# Exploring antibody replacements against a CENP-V/GFA domain protein

The target is a CENP-V/GFA domain-containing protein from Pezizales.

Target sequence: MSQSLTGTCLCASIHFTLPPTPPIKTMACYCHDCRKNSGGPYQTNAMYPASSVEISDTRSTLKSYTIHNTSSGSPKEKLFCGECGCMLFTKPGHYKGEMVVVKTGMLDGDGMERLGLQAELFTRDRPGFCRPLEGCKQIETMPGK

Starting antibody Fv, numbered sequentially along each chain: VH: QVQLQQSRAELARPGASVKMSCKASGYDFTDYSIQWVKQRPGQALEWIGYIFALYDLEKNNQKFKDKATLTADKSSSTAYMQLSSLTSDDSAVYYCARFQSEDEYWGQGTTLTVSS VL: DIVLTQSPAILSVTPGDSVSLSCRASQSIKSNLHWYQQRSHESPRLLITYASQLLSGIPSRFSGNGSGTDFTLNINSVETEDFGMYFCQQSKSGPRTFGGGTKLEIK

Predicted structure:
């Protein structure tokens, strides 16, 4: 039985629901921006059409910050909870607002496990203490590079 | 190479419906939406909406919700727009496009003429 | 809906002149403003994305600036192939909207 996955920030002021369909893609990214944003060696991501992700923010705590100077050349919006600081989404400018990248660490229950990962990006920046994930495509920078 | 090939010009009478197509090639059709845009002669462009084929996800400008229906056929990599209850105001060139910040791809346009 | 107001409506110039085209948004769109050129009987062509990012293959005489509500497209030393219509378009919020256009014409 397929059920829609949900996620929340630490303070629970922001909730979101993913569609029951699979994400377009799932990946771990080792680039320097992703390290800073996650506070770890990589950020785990699931990409969806923006209109397919339902967001509940009744306390208006969701804030945005524009990241410039990205690898794609287009600005990227970082969406985070202004109360607890959790980053929930990014919106790459490449798609002019049509796509949202969900930070899968924000998923409730076993959501992160259920989505898994298909690829690792920017593996040239992988720290020495990390090993390649089994079953993931290994991409030195970005897809098509 | 990415290409969007639109169907031929249409001539229709008021009250009829027409369905035009936009065939995509050179990329995975399910990775991007297909946008639809209207341009009446000598006028600005109007965004109609998009179809994202992977999920059969249609999003329309509210102005066009009762006028345009957007669909897609993944097996033929073709997006469709159906316009209903035609009036002379629907006479325009209609473009399909794949919006992207580094490169955009536009179809050549389909001219619709609605005449009594 | 976000309204984009372009001015002037018509700009008559001689090749070699430098020009600036204005686009003003009815509310802040940050940098979500894109510039298009449309020659007679052609599909629109994207010139500038995100206010200032020049597309590959577009001559360097084109440039863009602005953020928030006020945006400018600059054409340094207009060439004969530059005559036509110019539209701005915003992608900040739905529905996507276009400006009314500026016609760049010879003379």
């Amino acid at each position: 039985m397929s059920q829609s996955l949900t996620g929340t920030c630490l303070c629970a002021s922001i909730h979101f629901t993913l569609p029951p369909t699979p994400p377009i893609k799932t990946m771990a990214c080792y680039c320097h921006d992703c390290r800073k944003n996650s506070g770890g060696p990589y950020q785990t991501n699931a990409m969806y059409p923006a209109s397919s992700v339902e967001i509940s923010d009744t306390r208006s705590t969701l804030k945005s910050y524009t990241i410039h100077n990205t690898s794609s050349g287009s600005p990227k919006e970082k969406l985070f909870c202004g109360e607890c600081g959790c980053m929930l989404f990014t919106k790459p400018g490449h798609y002019k607002g049509e796509m949202v990248v969900v930070k899968t660490g924000m998923l409730d229950g076993d959501g992160m496990e259920r989505l898994g990962l298909q690829a690792e990006l920017f593996t040239r920046d992988r720290p020495g203490f990390c090993r390649p994930l089994e079953g993931c495509k290994q991409i030195e920078t970005m897809p098509g590079k | 190479q990415v290409q969007l090939q639109q169907s031929r010009a249409e001539l229709a009478r008021p009250g009829a419906s027409v369905k035009m197509s936009c065939k995509a090639s050179g990329y995975d059709f399910t990775d991007y939406s297909i946008q639809w845009v209207k341009q009446r002669p000598g006028q600005a462009l109007e965004w109609i909406g998009y179809i994202f084929a992977l999920y059969d996800l249609e999003k329309n400008n509210q102005k066009f919700k009762d006028k345009a229906t957007l669909t897609a056929d993944k097996s033929s990599s073709t997006a469709y727009m159906q316009l209903s209850s035609l009036t002379s105001d629907d006479s325009a060139v209609y473009y399909c496009a794949r919006f992207q910040s580094e490169d955009e791809y536009w179809g050549q346009g389909t001219t619709l003429t609605v005449s009594s | 809906d976000i309204v984009l107001t372009q001015s002037p409506a018509i700009l008559s110039v001689t090749p070699g002149d430098s020009v600036s085209l204005s686009c003003r948004a009815s509310q802040s769109i940050k940098s979500n403003l894109h510039w298009y050129q449309q020659r007679s009987h052609e599909s629109p062509r994207l010139l500038i994305t995100y206010a200032s990012q020049l597309l590959s293959g577009i001559p360097s005489r084109f440039s863009g600036n602005g953020s928030g509500t006020d945006f400018t497209l600059n054409i340094n030393s207009v060439e004969t192939e530059d005559f036509g219509m110019y539209f701005c378009q915003q992608s900040k919020s739905g529905p996507r909207t276009f400006g009314g256009g500026t016609k760049l014409e010879i003379k």

Every structure and binding outcome here comes from computation rather than experiment.

## Round 1: heavy-chain Phe52→Leu/Tyr55→Phe

What happens when two aromatic side chains in CDR-H2 are trimmed?

Result: The pair is predicted to destabilize the complex greatly. In the starting design, heavy-chain Phe52 rests against target Ile24, Pro49 and Met99, while heavy-chain Tyr55 touches target Thr21 and Pro49 and hydrogen-bonds to the Pro22 backbone. Leucine may cover that greasy patch less well than a ring, but the variant cannot be placed reliably, so this is an inference.

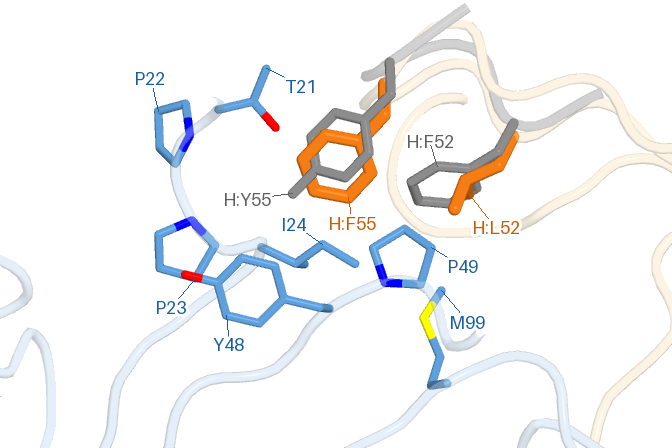
Heavy-chain Phe52→Leu/Tyr55→Phe overlaid on the earlier pose, with old side chains gray, new ones orange and target residues, including Ile24, Pro49 and Met99, blue. The close-ups each come from a single predicted structure, whose polar contacts are dashed; the text goes by what most predictions agree on, which may be fewer bonds.

## Round 2: heavy-chain Tyr32→Lys and light-chain Ser31→Met

How do long, flexible side chains fare in each chain's first binding loop?

Result: They are expected to hurt. Heavy-chain Tyr32 hydrogen-bonds to target His94 and leans on Tyr95, whereas light-chain Ser31 only grazes target Pro75. Lysine gives up a flat packing surface and methionine adds bulk. Either could matter, and their new positions are uncertain.

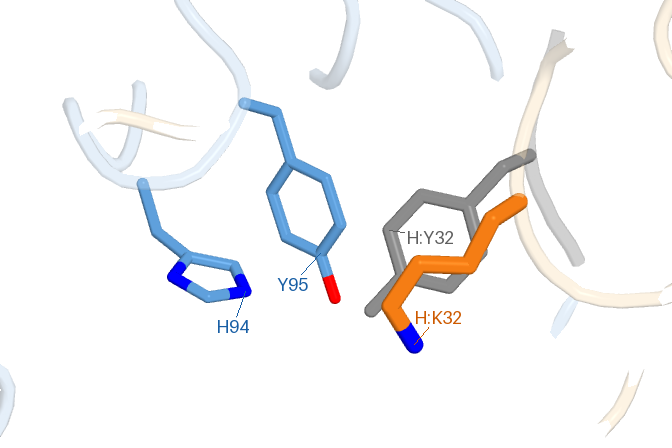
Heavy-chain Tyr32→Lys beside target His94 and Tyr95.

## Round 3: heavy-chain Ser33→Arg/Phe52→Trp

What does extra bulk in CDR-H1 and CDR-H2 do?

Result: The variant is predicted to bind far more weakly. Heavy-chain Ser33 hydrogen-bonds to target Glu98. Arginine could in principle pair with that acid, but may be too long for a site that serine already reaches. Tryptophan may likewise crowd the target's Ile24 and Pro49. No dependable structure emerges to test either idea.

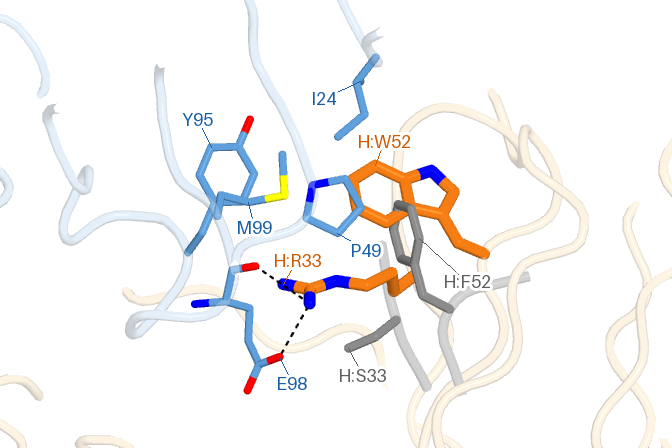
Heavy-chain Ser33→Arg/Phe52→Trp with target Ile24, Pro49, Glu98 and Met99.

## Round 4: light-chain Tyr50→His/Arg96→Gln

How does the light chain respond to a smaller ring and a neutral amide?

Result: The design ranks much lower. Light-chain Tyr50 lies against target Pro75, Gly93 and Lys96 and hydrogen-bonds to the Gly93 backbone. Light-chain Arg96 bonds to the target's Lys96 backbone and forms a salt bridge with its Glu98. The new geometry is unresolved, but histidine lacks tyrosine's reach and glutamine cannot form a salt bridge.

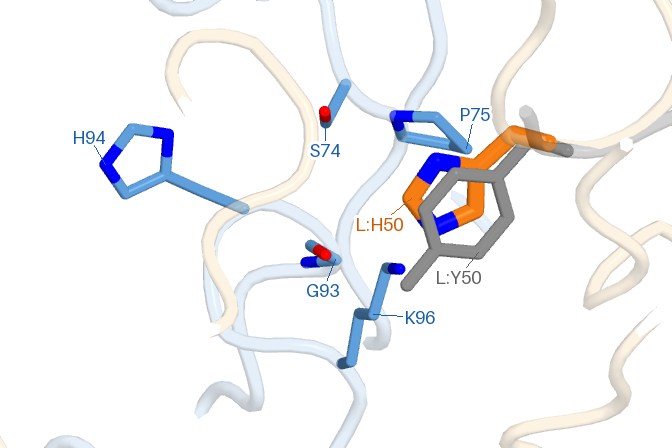
Light-chain Tyr50→His near target Pro75, Gly93 and Lys96.

## Round 5: heavy-chain Ser101→Phe and light-chain Tyr50→Leu

What if CDR-H3 gains a ring while CDR-L2 gives one up?

Result: This is expected to be a much weaker binder. Heavy-chain Ser101 hydrogen-bonds to target Ser74 and, backbone to backbone, to target His94. So close an approach may leave little room for phenylalanine. Leucine, meanwhile, cannot reproduce tyrosine's bond to target Gly93. How the variant sits is unclear.

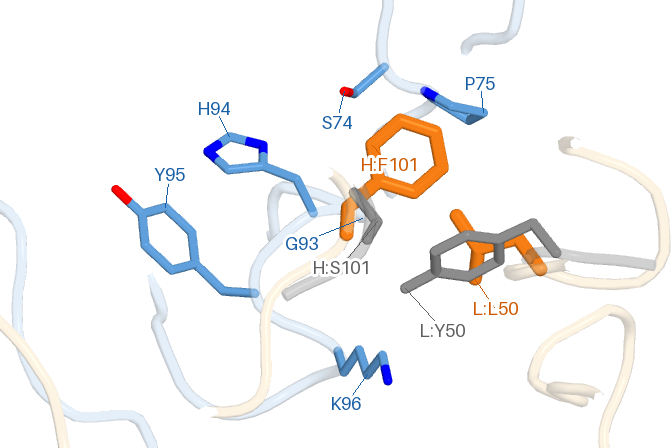
Heavy-chain Ser101→Phe and light-chain Tyr50→Leu with target Ser74, Pro75, Gly93 and His94.

## Round 6: heavy-chain Tyr32→Asn/Gln35→Ser and light-chain Tyr50→Leu

What follows from shrinking three side chains together?

Result: Binding is predicted to weaken. The original residues hydrogen-bond to target His94, Glu98 and Gly93, respectively. Serine may fall short of the acid, and both tyrosine rings disappear, although without a trustworthy model of the complex these explanations remain tentative.

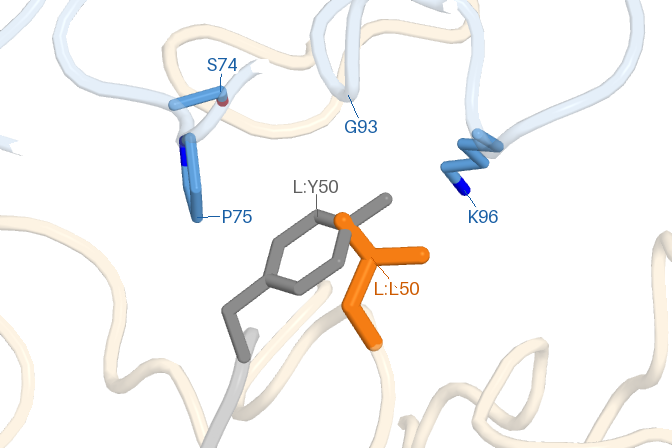
Light-chain Tyr50→Leu near target Ser74, Pro75, Gly93 and Lys96.

## Round 7: heavy-chain Tyr32→Arg/Phe52→Val and light-chain Gln53→Ile

How does an arginine combine with two branched hydrophobic residues?

Result: The combination ranks far lower, and the starting sequence remains the working design. It removes the rings that meet target Tyr95 and the Ile24 patch, along with the light-chain amide that bonds to target Gly73. Valine may be too small for that patch, but the new contacts cannot be assigned with confidence.

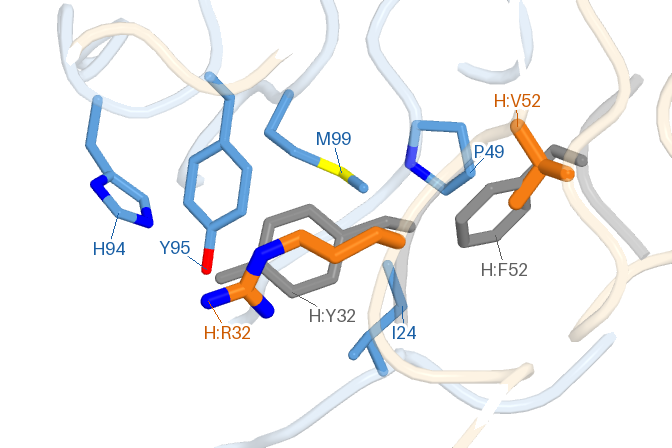
Heavy-chain Tyr32→Arg/Phe52→Val overlaid on the earlier pose, with target Ile24, Pro49, His94 and Tyr95.

## Round 8: heavy-chain Leu54→Arg/Phe99→Tyr/Ser101→Ala

What comes of adding a charge to CDR-H2 and relocating a hydroxyl in CDR-H3?

Result: The trio is predicted to stabilize the complex and becomes the working design. Heavy-chain Arg54 and Tyr99 settle against target Ile24 and Lys96, respectively, which their predecessors only brush. Heavy-chain Ala101 loses serine's bond to target Ser74, but keeps the backbone bond to His94 and nestles against His94 and Lys96.

Elsewhere, heavy-chain Tyr55 gains contact with target Pro19 and Tyr48, and heavy-chain Leu57 with target Ser51. Heavy-chain Tyr32 loses its contacts, and light-chain Lys30 its bond to target Ser64. Closer packing plausibly outweighs the lost hydrogen bonds, though no single replacement can take the credit.

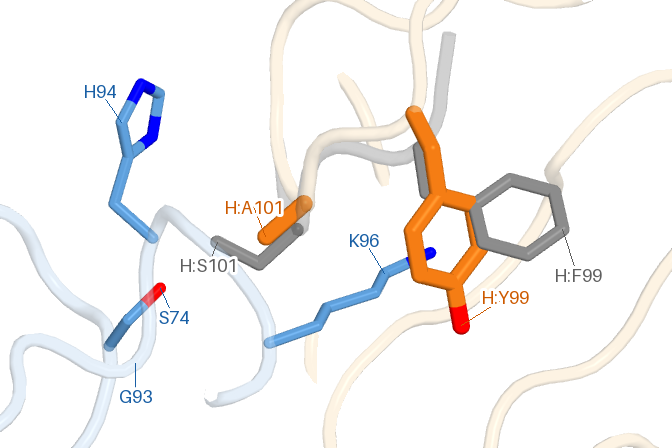
Heavy-chain Phe99→Tyr/Ser101→Ala with target Ser74, Gly93, His94 and Lys96.

## Round 9: heavy-chain Asp31→Glu/Gln100→Leu

What do a longer acid in CDR-H1 and a nonpolar residue in CDR-H3 bring?

Result: The variant is predicted to bind more tightly, and both replacements carry forward. Heavy-chain Glu31 lies against target Ile24, which aspartate scarcely reaches. Heavy-chain Leu100 gives up glutamine's hydrogen bond to target His94, yet retains the packing against His94 and Tyr95 and the backbone bond to Lys96. Heavy-chain Tyr32 also regains target Tyr95. The target's rings may prefer a hydrophobic neighbor.

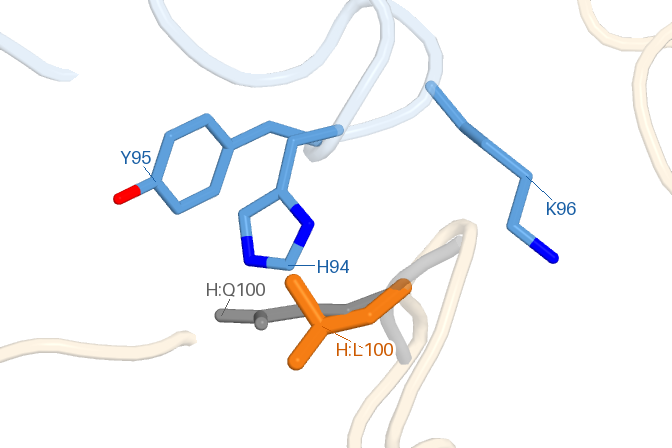
Heavy-chain Gln100→Leu beside target His94, Tyr95 and Lys96.

## Round 10: heavy-chain Glu102→Leu and light-chain Tyr50→Asn

What if CDR-H3 sheds a charge and CDR-L2 takes a small amide?

Result: The pair is expected to hurt substantially. Heavy-chain position 102 only skims the target with either residue. Light-chain Asn50 keeps contact with target Pro75 but loses tyrosine's packing against Ser74, Gly93 and Lys96, plus the Gly93 hydrogen bond. Heavy-chain Tyr99 and Leu100 also let go of target Lys96.

New salt bridges from light-chain Lys30 and Lys92 to target Glu77 do not make up the difference. The missing ring looks the likelier cause.

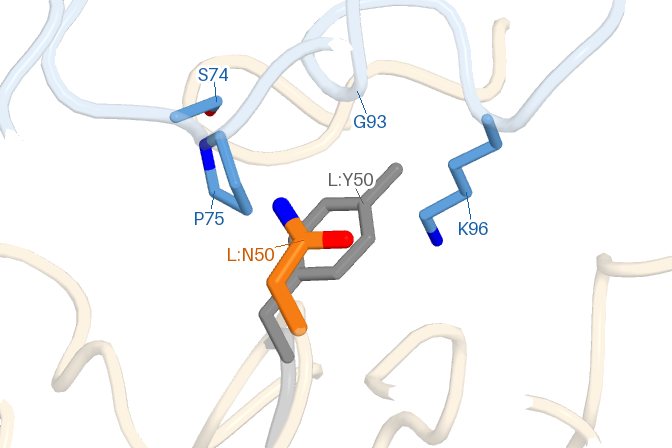
Light-chain Tyr50→Asn with target Ser74, Pro75, Gly93 and Lys96.

## Round 11: heavy-chain Tyr99→Arg and light-chain Gln53→Arg

How does the design take a new arginine on each chain?

Result: Predicted binding is much weaker. Heavy-chain Tyr99 touches target Lys96, so arginine there could bring like charges together. The light-chain replacement alters a hydrogen-bond partner of target Gly73. With no reliable arrangement for the complex, repulsion is only a hypothesis.

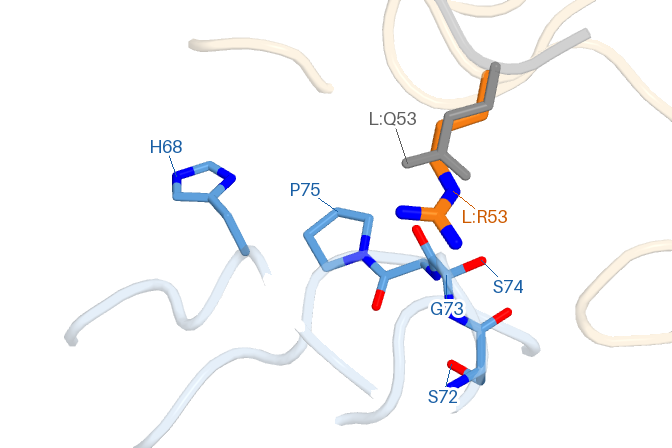
Light-chain Gln53→Arg overlaid on the earlier pose, near target Ser72, Gly73 and Ser74.

## Round 12: heavy-chain Tyr99→Phe and light-chain Gln53→Lys

What about phenylalanine and lysine at those same positions?

Result: This version ranks higher and becomes the working design. Heavy-chain position 99 returns to its original residue and no longer holds steady contact with the target. Light-chain Lys53 rests against target Gly73 in place of glutamine's hydrogen bond. These contacts do not explain the gain, but it suggests that light-chain position 53 tolerates a positive charge.

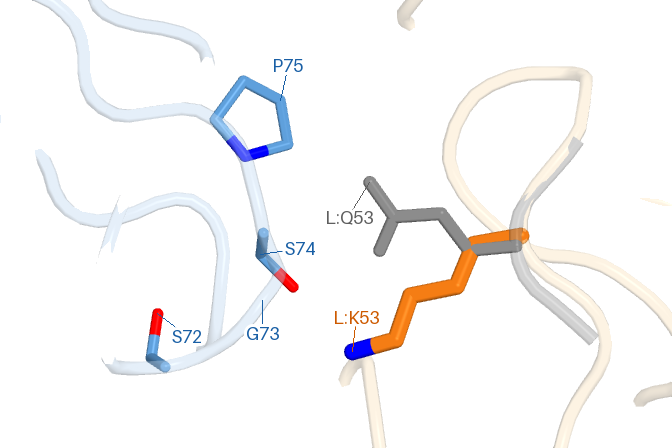
Light-chain Gln53→Lys near target Ser72, Gly73, Ser74 and Pro75.

## Round 13: heavy-chain Ser33→Tyr/Tyr55→Lys and light-chain Tyr50→Leu

What happens when one tyrosine arrives and two leave?

Result: The change is predicted to destabilize the complex severely. Heavy-chain Tyr55 now spans target Pro19, Thr21, Ile24, Tyr48 and Pro49, a largely nonpolar surface that probably suits lysine poorly. The incoming tyrosine may crowd target Glu98, and the light chain loses its ring against target Pro75. The variant finds no convincing binding position.

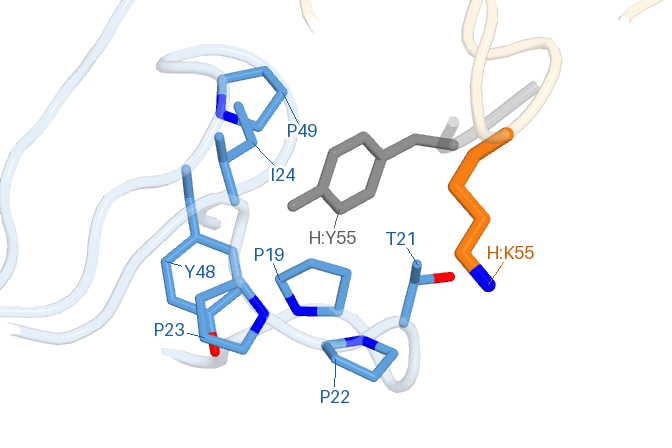
Heavy-chain Tyr55→Lys overlaid on the earlier pose, with target Pro19, Ile24, Tyr48 and Pro49.

## Round 14: heavy-chain Tyr55→Leu and light-chain Tyr50→Asp

How do leucine and aspartate compare with tyrosine?

Result: A far weaker binder is expected. Leucine stays hydrophobic but may not span the target surface from Pro19 to Pro49. Aspartate puts a short, charged group where a ring covers target Pro75 and Gly93. Their actual placement is uncertain, and either could be responsible.

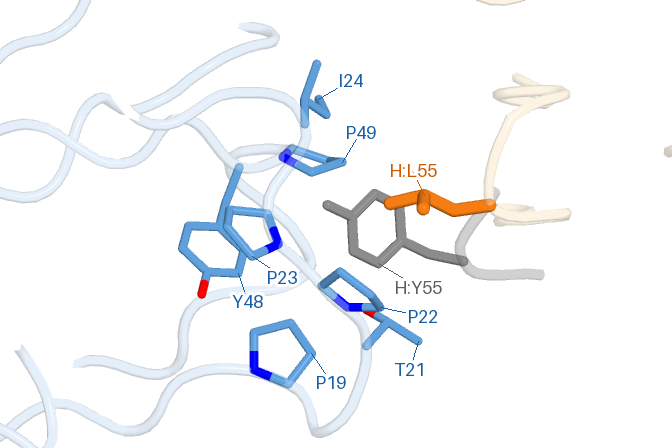
Heavy-chain Tyr55→Leu near target Pro19, Ile24, Tyr48 and Pro49.

## Round 15: heavy-chain Tyr55→Phe/Glu58→Ile

What does a less polar CDR-H2 do?

Result: It is expected to help, and both replacements join the working design. Heavy-chain Phe55 preserves all of tyrosine's packing while dropping its hydrogen bonds to the target's Pro22 and Ile24 backbone. Heavy-chain position 58 has no consistent target contact before or after, so the contacts leave the gain unexplained.

The ring appears to matter more than its hydroxyl. That also points toward heavy-chain Phe52→Leu as the problem in round 1, although the surrounding sequence differs.

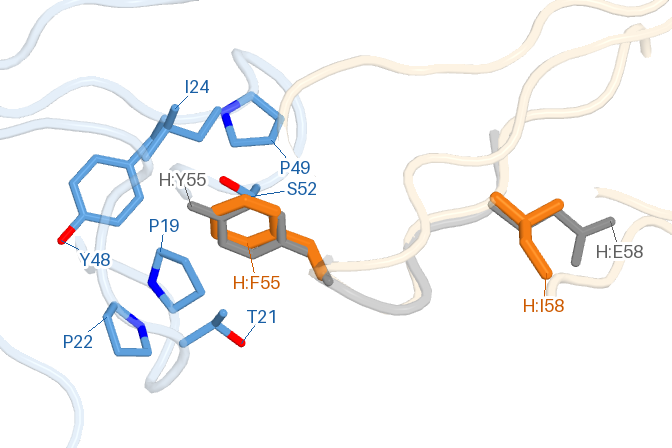
Heavy-chain Tyr55→Phe/Glu58→Ile with target Pro19, Ile24, Tyr48, Pro49 and Ser52.

## Round 16: heavy-chain Phe55→Tyr and light-chain Leu55→Glu

What if the hydroxyl returns alongside a new acid in CDR-L2?

Result: The variant ranks about the same, and the working design stands. Heavy-chain Tyr55 restores the bonds to target Pro22 and Ile24, while light-chain position 55 makes no lasting contact either way. Heavy-chain Ala101 gains a backbone bond to target His94, and heavy-chain Leu100 loses its own to target Lys96. Again, the hydroxyl seems optional.

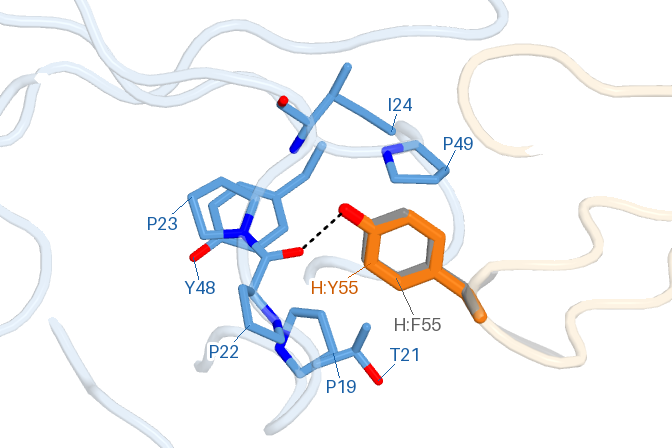
Heavy-chain Phe55→Tyr beside target Pro22, Ile24, Tyr48 and Pro49.

## The final design

The best design comes from round 15 and ranks far higher than the start, with a confidently predicted interface. It carries heavy-chain Asp31→Glu/Leu54→Arg/Tyr55→Phe/Glu58→Ile/Gln100→Leu/Ser101→Ala and light-chain Gln53→Lys.

Final sequence: VH: QVQLQQSRAELARPGASVKMSCKASGYDFTEYSIQWVKQRPGQALEWIGYIFARFDLIKNNQKFKDKATLTADKSSSTAYMQLSSLTSDDSAVYYCARFLAEDEYWGQGTTLTVSS VL: DIVLTQSPAILSVTPGDSVSLSCRASQSIKSNLHWYQQRSHESPRLLITYASKLLSGIPSRFSGNGSGTDFTLNINSVETEDFGMYFCQQSKSGPRTFGGGTKLEIK

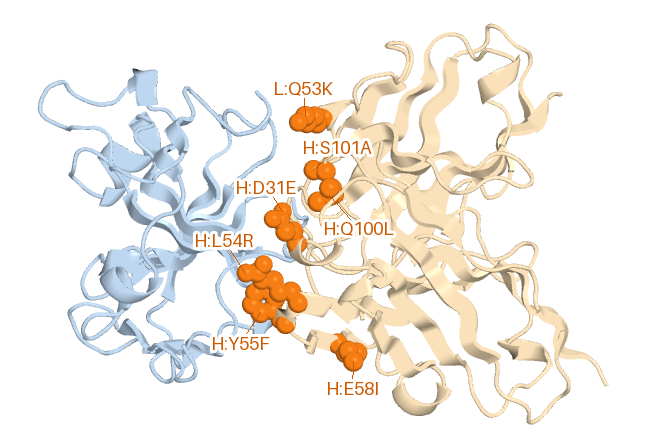
The whole final complex, with the target pale blue, the binder pale orange and side chains that differ from the start as orange spheres.

## What this target wants from a binder

Because every round changes several residues, these preferences are inferred from combinations.

The predictions favor aromatic rings over the target's Ile24 and Pro49 patch: phenylalanine at heavy-chain 52, and phenylalanine or tyrosine at heavy-chain 55. Long side chains fit alongside, with heavy-chain Glu31 and Arg54 touching target Ile24 and the arginine bonding to the Pro22 and Pro23 backbone. Light-chain Tyr50 is favored against target Ser74, Pro75 and Gly93, with light-chain Lys53 nearby at target Ser72 and Gly73.

Around target His94 and Tyr95, the models prefer close nonpolar packing, with leucine at heavy-chain 100 and a small alanine at 101. The target's charges keep complementary partners. Its Lys96 pairs with heavy-chain Glu104, and its Glu98 with light-chain Arg96, supported by hydrogen bonds from heavy-chain Ser33 and Gln35.

The predictions disfavor combinations that replace light-chain Tyr50 or Arg96, replace heavy-chain Tyr32 or Phe52, or remove the ring at heavy-chain 55. The same goes for bulky residues at heavy-chain 33 or 101 and arginine at heavy-chain 99. Overall, they favor keeping the rings and central charge pairs while tightening the packing around them, even at the cost of a hydrogen bond.